Student: The target is a bacterial thioesterase domain-containing protein: MESLAFLERETLDRTLGVRYLKLEKEEVIAELEVTPRVHQPFGFLHGGATVALAESVASVGGFLNAPEGHAAFGLEINCNHIRKKQAGTIRAVGRPLHLGRTTQVWEVKVYDEEGRLVAASRCTLAVVPLERQA

The starting design is a 74-residue minibinder: GFLKKVLKIAKKTIKETAKDALEALEKDEDPDEPYEATIIFNLSPDGSGPSIVLNFVLKNKKEAIEFFKAIIAQ

Structure prediction before any mutation:
Amino acid sequence: MESLAFLERETLDRTLGVRYLKLEKEEVIAELEVTPRVHQPFGFLHGGATVALAESVASVGGFLNAPEGHAAFGLEINCNHIRKKQAGTIRAVGRPLHLGRTTQVWEVKVYDEEGRLVAASRCTLAVVPLERQA
Amino acid sequence: GFLKKVLKIAKKTIKETAKDALEALEKDEDPDEPYEATIIFNLSPDGSGPSIVLNFVLKNKKEAIEFFKAIIAQ
């Protein structure tokens, strides 16, 4: 766990109100509060906000597992939206399915306060060098 | 390169998303609810380039099952 100061930058996570609860190599957990700012026009949690939360969780997990001098960037994320949500909190729990040298795969499941599945996601990350190589 | 890597996983990801959707739909007891799935592909490793977003919006369980079965059969 080198530096996680980048999580404090003014980014989409901050705009959505993403709050990290656990930051470990084998599990990353974050939440966001479902308010009108993350609703779609009919008053339900916007699927895009859910996907953004899932991708952020996977990306942080990827960073924690990337070798020194490397970063993990998203190649693809998929998300099946299972349950509607209008208010309260959603919690995303990310766990690695594959931690390869050049590729990682993360599973991110998103739950409501009662532990019911709101969304299920997988994210594929590329592991790439952070700096230009001579 | 990177784009080639993304394109290689695109076909696999679409089929895997369909399989996951079918599993979720088999457990779903609400036959009239719409089903949604999202896939995003990033075409640049640092997120600075374009993305492809696929949204699957199916109006009920029956149509979602038929659609995802057809995807898997490809």

Where do they meet?

Tutor: The binder's first strand pairs with a target strand, making backbone hydrogen bonds to target L75, I77, C79 and H81. Its first helix lies against target L75, E76, N78 and T124, while binder D20 and E33 form salt bridges with target R122 and K84. All structures and binding changes here are computed predictions, unconfirmed by measurement.

Student: What does T17G+E36G do to the binder?

Tutor: It is predicted to improve binding greatly, and becomes the working design. Binder position 17 trades packing against target N78 for a backbone hydrogen bond to target N80. Binder G36 loses its packing on target H81 but keeps the backbone bond, which needs no side chain. Neither mutation can be credited alone.

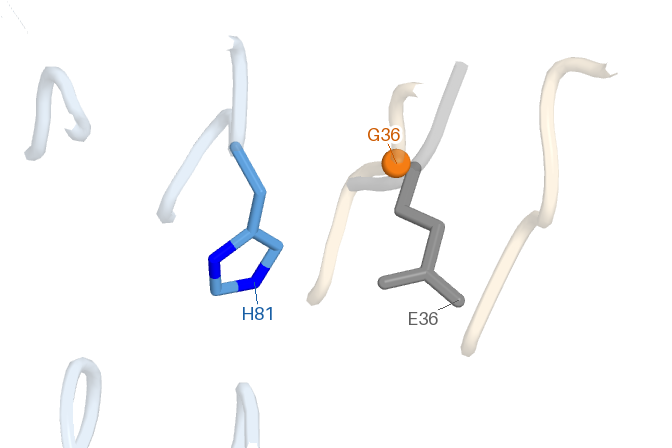
E36G beside target H81, with the old side chain gray, the new one orange and target residues blue. These views use one predicted model apiece and draw its polar contacts as dashes; the text goes by what most predictions agree on, which may be fewer bonds.

Student: And I14V+N42M?

Tutor: This mutant is predicted to impair binding and is dropped. Binder V14 still touches target N78. Binder M42 keeps the strand pairing and lies against target E55 and G74 through E76, but loses asparagine's hydrogen bond to the target G74 backbone. Extra packing may not replace that polar bond.

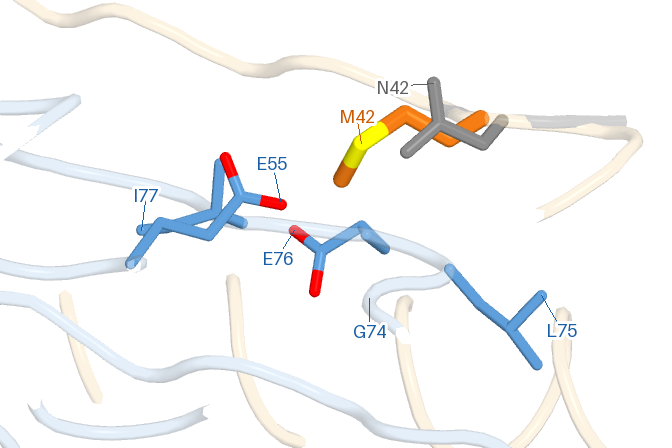
N42M with target E55, G74, L75 and E76.

Student: What about G17T+F41A?

Tutor: It is predicted to diminish binding sharply, so the working design stands. No reliable bound arrangement emerges. Alanine removes the binder ring that rests on target E76, a plausible cost, although position 17 changes too.

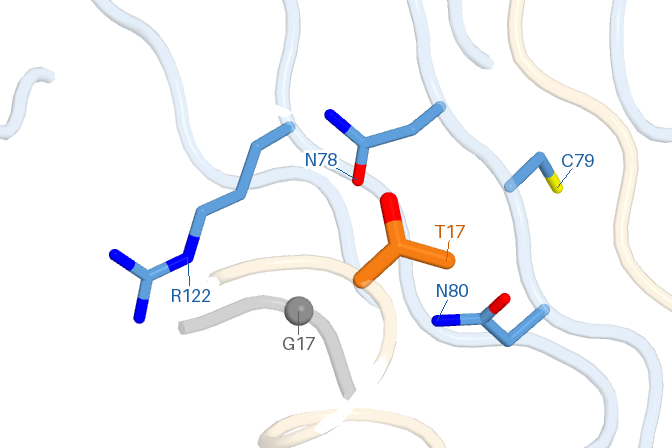
G17T laid onto the earlier design's pose, near target N78, N80 and R122.

Student: How does E16Q+I40V+F41K fare?

Tutor: Together they are predicted to impair binding, and are discarded. Binder Q16 and V40 preserve the contacts with target R122 and I77, whereas binder K41 only grazes target L75 and E76. Lysine apparently cannot replace the ring's packing, even beside an acidic residue.

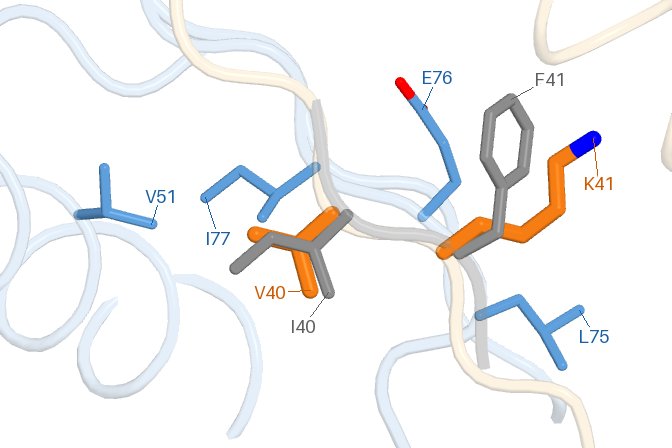
I40V+F41K with target V51, L75, E76 and I77.

Student: What happens with G17T+A18N+E33D?

Tutor: This combination is predicted to boost binding and becomes the working design. In the helix, binder T17 now hydrogen-bonds to target N78 and R122 and nestles against target N80, A120 and S121. Binder N18 hydrogen-bonds to target N80, which alanine hardly reaches. Binder D33, like the glutamate, only brushes target K84, so the helix's new polar network is the likelier cause.

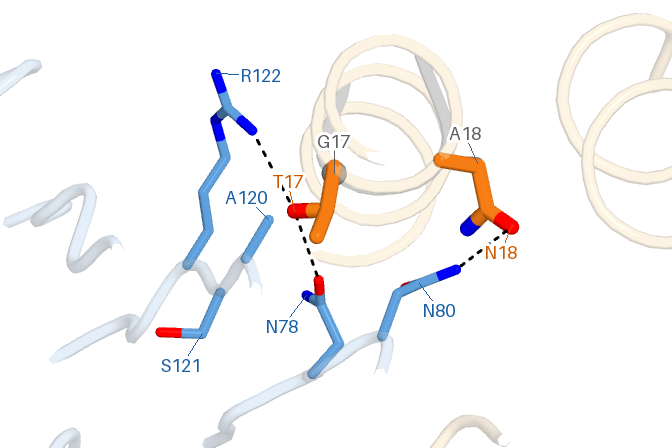
G17T+A18N with target N78, N80, A120, S121 and R122.

Student: And I9R+L25R?

Tutor: These are predicted to impair binding severely, and neither is kept. Binder R9 still meets target T124 and adds target V105, while binder R25 largely loses leucine's contact with target I82. Both put charge against fairly nonpolar surfaces, which is probably costly.

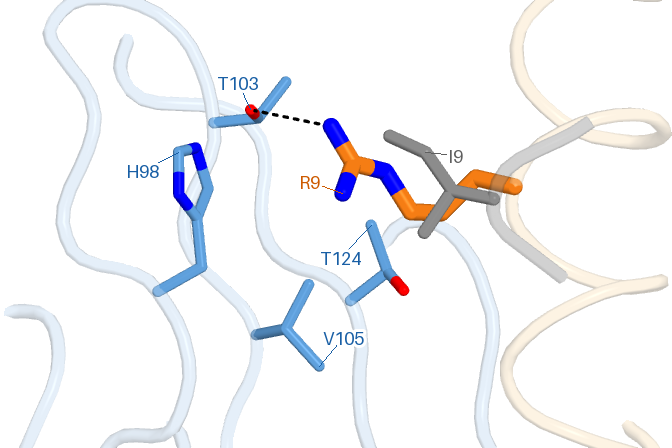
I9R with target H98, T103, V105 and T124.

Student: What does F41W do alone?

Tutor: It is predicted to diminish binding, so phenylalanine stays. Either ring rests on target E76, and the contacts do not explain the difference. Tryptophan may simply fit less well.

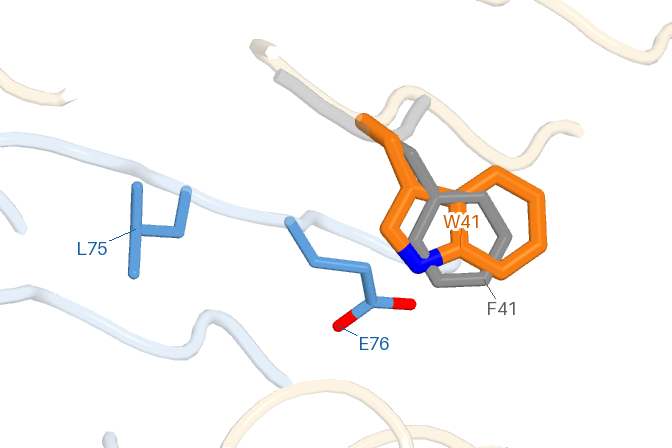
F41W with target L75 and E76.

Student: And N18D?

Tutor: That single mutation is predicted to impair binding greatly and is rejected. The mutant cannot be placed confidently on the target. Asparagine's side chain can donate a hydrogen bond to target N80, whereas aspartate's only accepts and adds a charge. Either difference could matter.

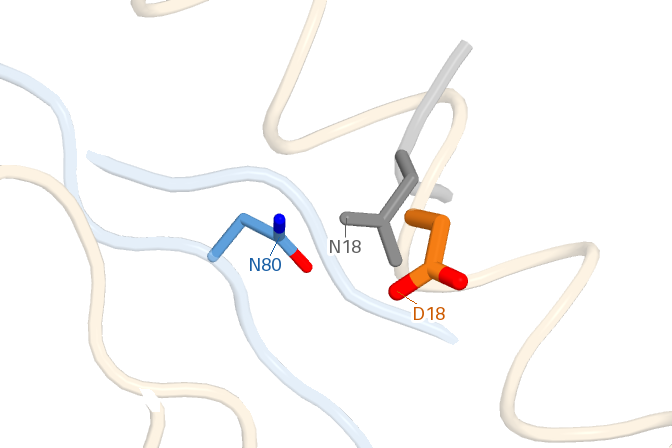
N18D laid onto the earlier design's pose, beside target N80.

Student: How about L25I?

Tutor: It is predicted to improve binding and joins the working design. This helix position actually touches target I82 less with isoleucine than with leucine, so the contacts leave the gain unexplained.

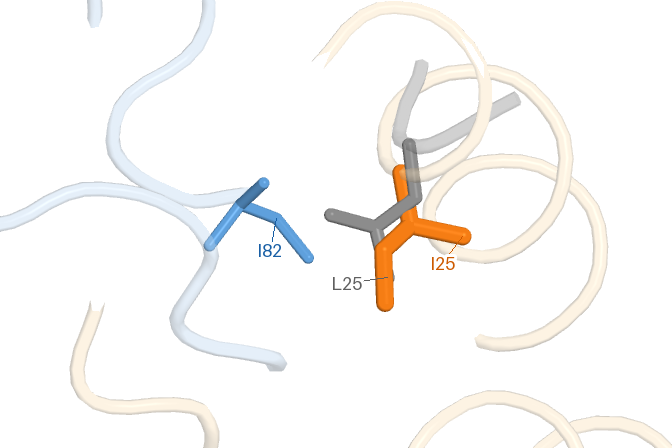
L25I beside target I82.

Student: What comes of D20S+A21R+D28Q?

Tutor: The trio is predicted to diminish binding substantially and is set aside. There is no dependable model of the complex. The mutations remove the binder acids that pair with target R122 and R83, and put a long arginine where alanine sits against target N80. Lost salt bridges and crowding are both plausible causes.

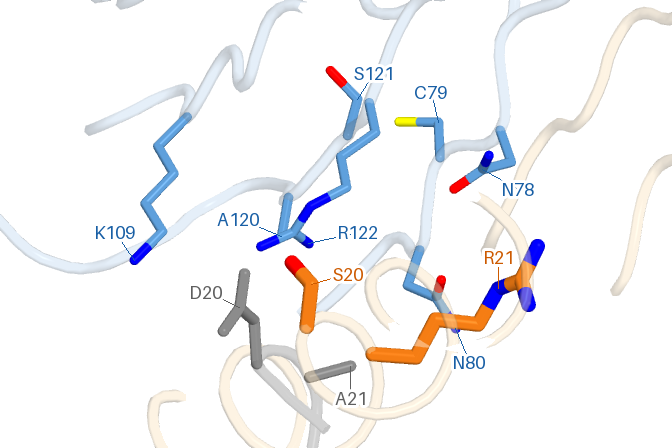
D20S+A21R laid onto the earlier design's pose, near target N80, K109 and R122.

Student: And D33W+T38L?

Tutor: They are predicted to impair binding markedly, leaving the working design unchanged. On the strand, binder L38 keeps its contacts with target V51 and C79 but lacks the hydroxyl that bonds to target H81. In the loop, binder W33 leans on target K84 but loses a hydrogen bond to its backbone. A new salt bridge from binder D30 to target R83 apparently does not compensate.

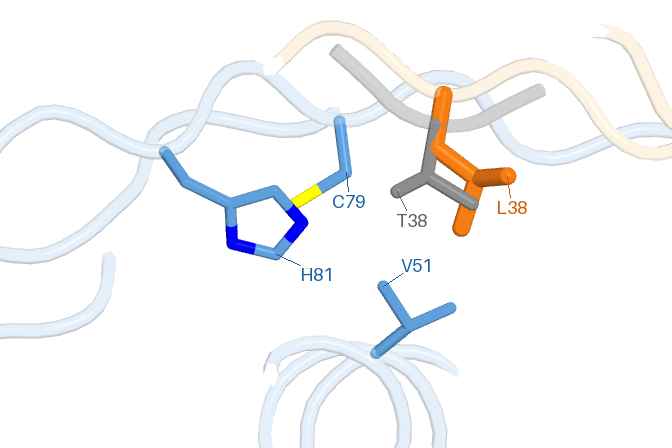
T38L with target V51, C79 and H81.

Student: What about D20E+A37P+T38D?

Tutor: This mutant is predicted to diminish binding steeply and is not kept. Its placement is uncertain. Proline lacks a backbone NH and may distort the binder's strand, while binder D38 would bring charge next to nonpolar target V51. The effect of D20E cannot be separated out.

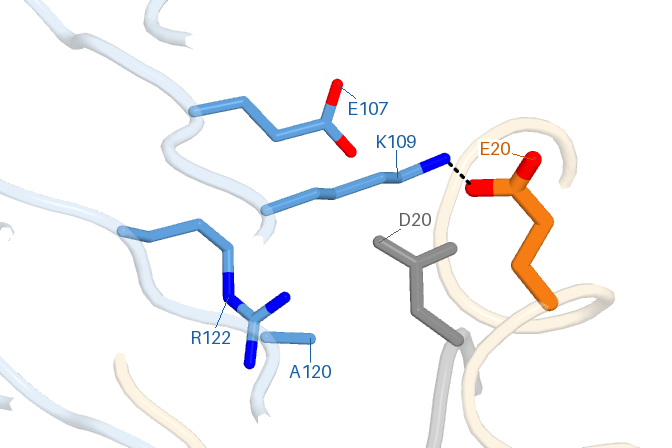
D20E with target E107, K109, A120 and R122.

Student: How does I39Y do?

Tutor: It is predicted to impair binding severely, so isoleucine remains. Binder I39 sits against target N78, and with tyrosine no convincing complex emerges. Perhaps the larger ring cannot fit beside the paired strands.

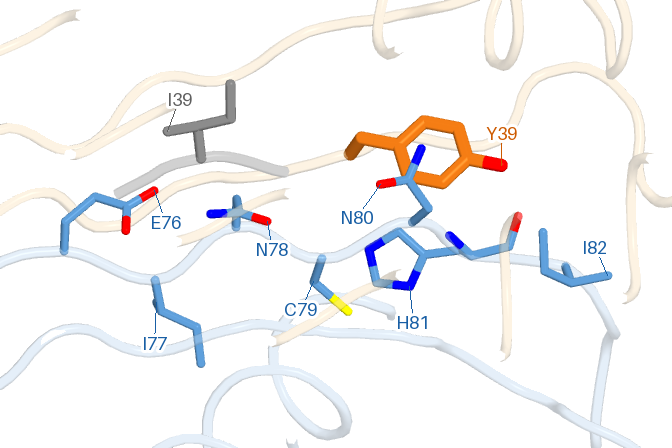
I39Y laid onto the earlier design's pose, along target E76 through I82.

Student: And F2G+D28L?

Tutor: The pair is predicted to diminish binding greatly and is dropped. Glycine removes the binder ring covering target L75, and leucine gives up the salt bridge to target R83. Binder P45 now touches target L75, seemingly too little to offset these losses.

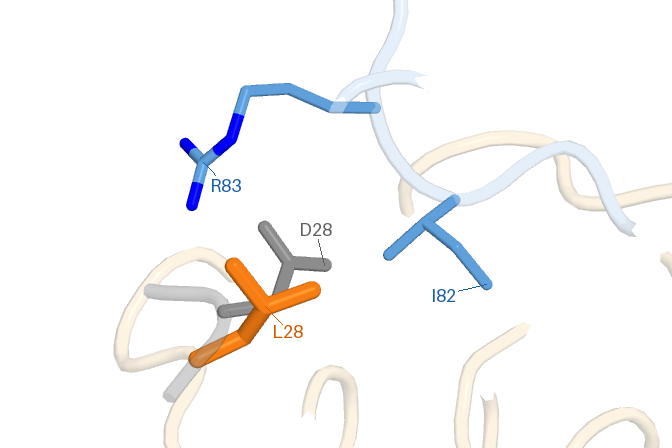
D28L with target I82 and R83.

Student: What does E29G+F68N do?

Tutor: It is predicted to boost binding and becomes the working design. Binder position 29, in a loop, has no lasting target contact either way. In the second helix, binder F68 lies on target N80 and I82, whereas asparagine only skims target N80. Binder A21 and I25 now settle against target I82, so removing the ring may let the first helix sit closer, though neither mutation is isolated.

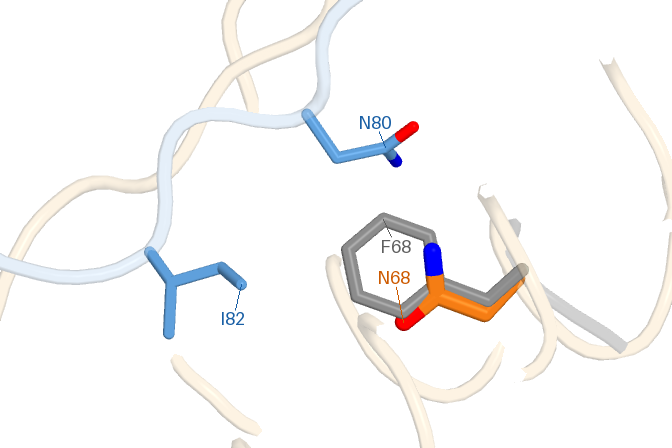
F68N with target N80 and I82.

Student: And G36Y+F41N?

Tutor: These are predicted to impair binding strongly, and are discarded. Binder Y36 adds packing on target H81 and binder N41 still meets target E76, but binder N18 loses its hydrogen bond to target N80. That loss, or the missing phenylalanine ring, may be responsible.

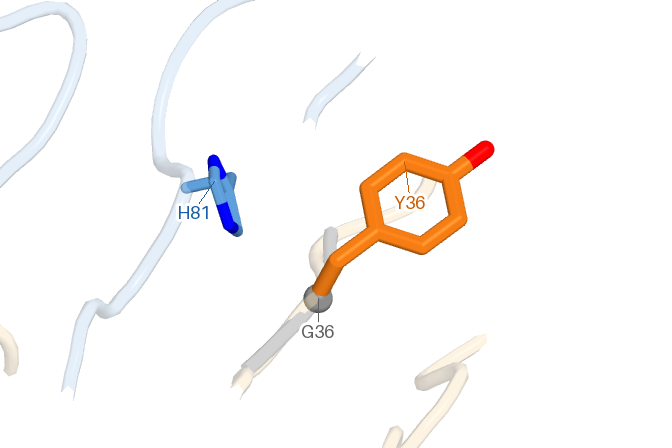
G36Y beside target H81.

Student: What about D20L?

Tutor: It is predicted to diminish binding, so aspartate stays. Leucine removes a negative charge near target E107 and lies against target K109 and A120, but forfeits the salt bridge to target R122. Binder E16, T17 and N18 also lose hydrogen bonds, while binder N68 gains one to target N80. The salt bridge seems to steady the helix's polar network.

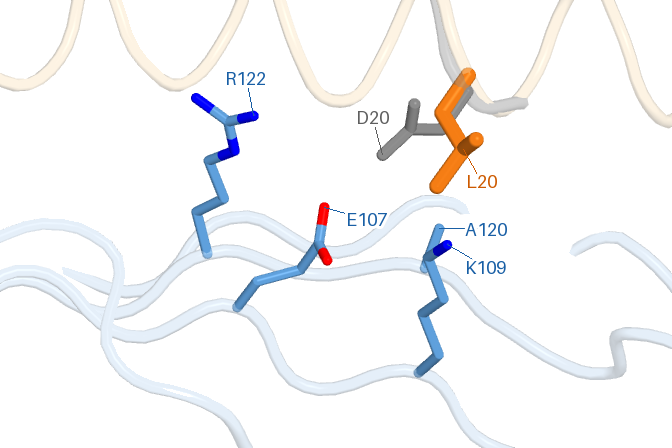
D20L with target E107, K109, A120 and R122.

Student: Which design comes out best overall?

Tutor: The one carrying A18N+L25I+E29G+E33D+E36G+F68N, with binder T17 restored. Together these are predicted to improve binding greatly over the start, and the interface is modelled with confidence.

Its sequence is: GFLKKVLKIAKKTIKETNKDALEAIEKDGDPDDPYGATIIFNLSPDGSGPSIVLNFVLKNKKEAIEFNKAIIAQ

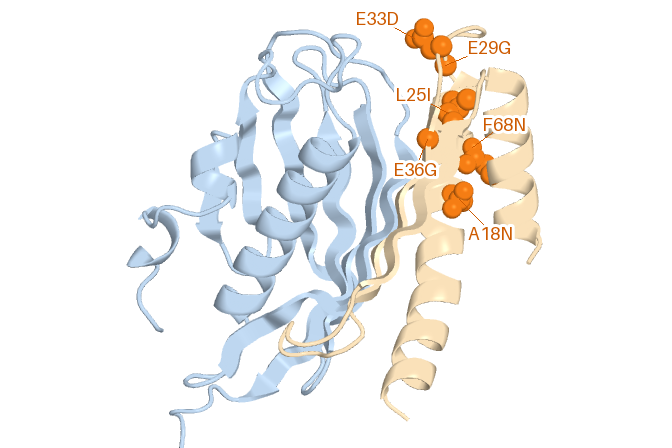
The whole final complex, with the target pale blue, the binder pale orange and side chains that differ from the start as orange spheres.

Student: So what does this target want from a binder?

Tutor: The predictions favor a strand whose positions 36, 38, 40 and 42 pair with the backbone of target H81, C79, I77 and L75. Small polar side chains, binder T38 and N42, add hydrogen bonds, while binder I39 and F41 supply packing that larger rings do not improve.

Along the helix, they favor nonpolar binder residues at 2, 6 and 9 against target L75 and T124, and at 21, 24 and 25 around target I82. Between these patches, binder T13, T17 and N18 offer neutral hydrogen-bonding groups to target N78, N80 and R122. Acids at binder 20, 28 and 33 meet target R122, R83 and K84.

Single mutations argue against aspartate at binder 18, leucine at 20, tyrosine at 39 and tryptophan at 41. Combined mutants suggest, less certainly, avoiding arginine at the nonpolar contacts, proline in the strand, and the loss of binder F2, T38 or F41.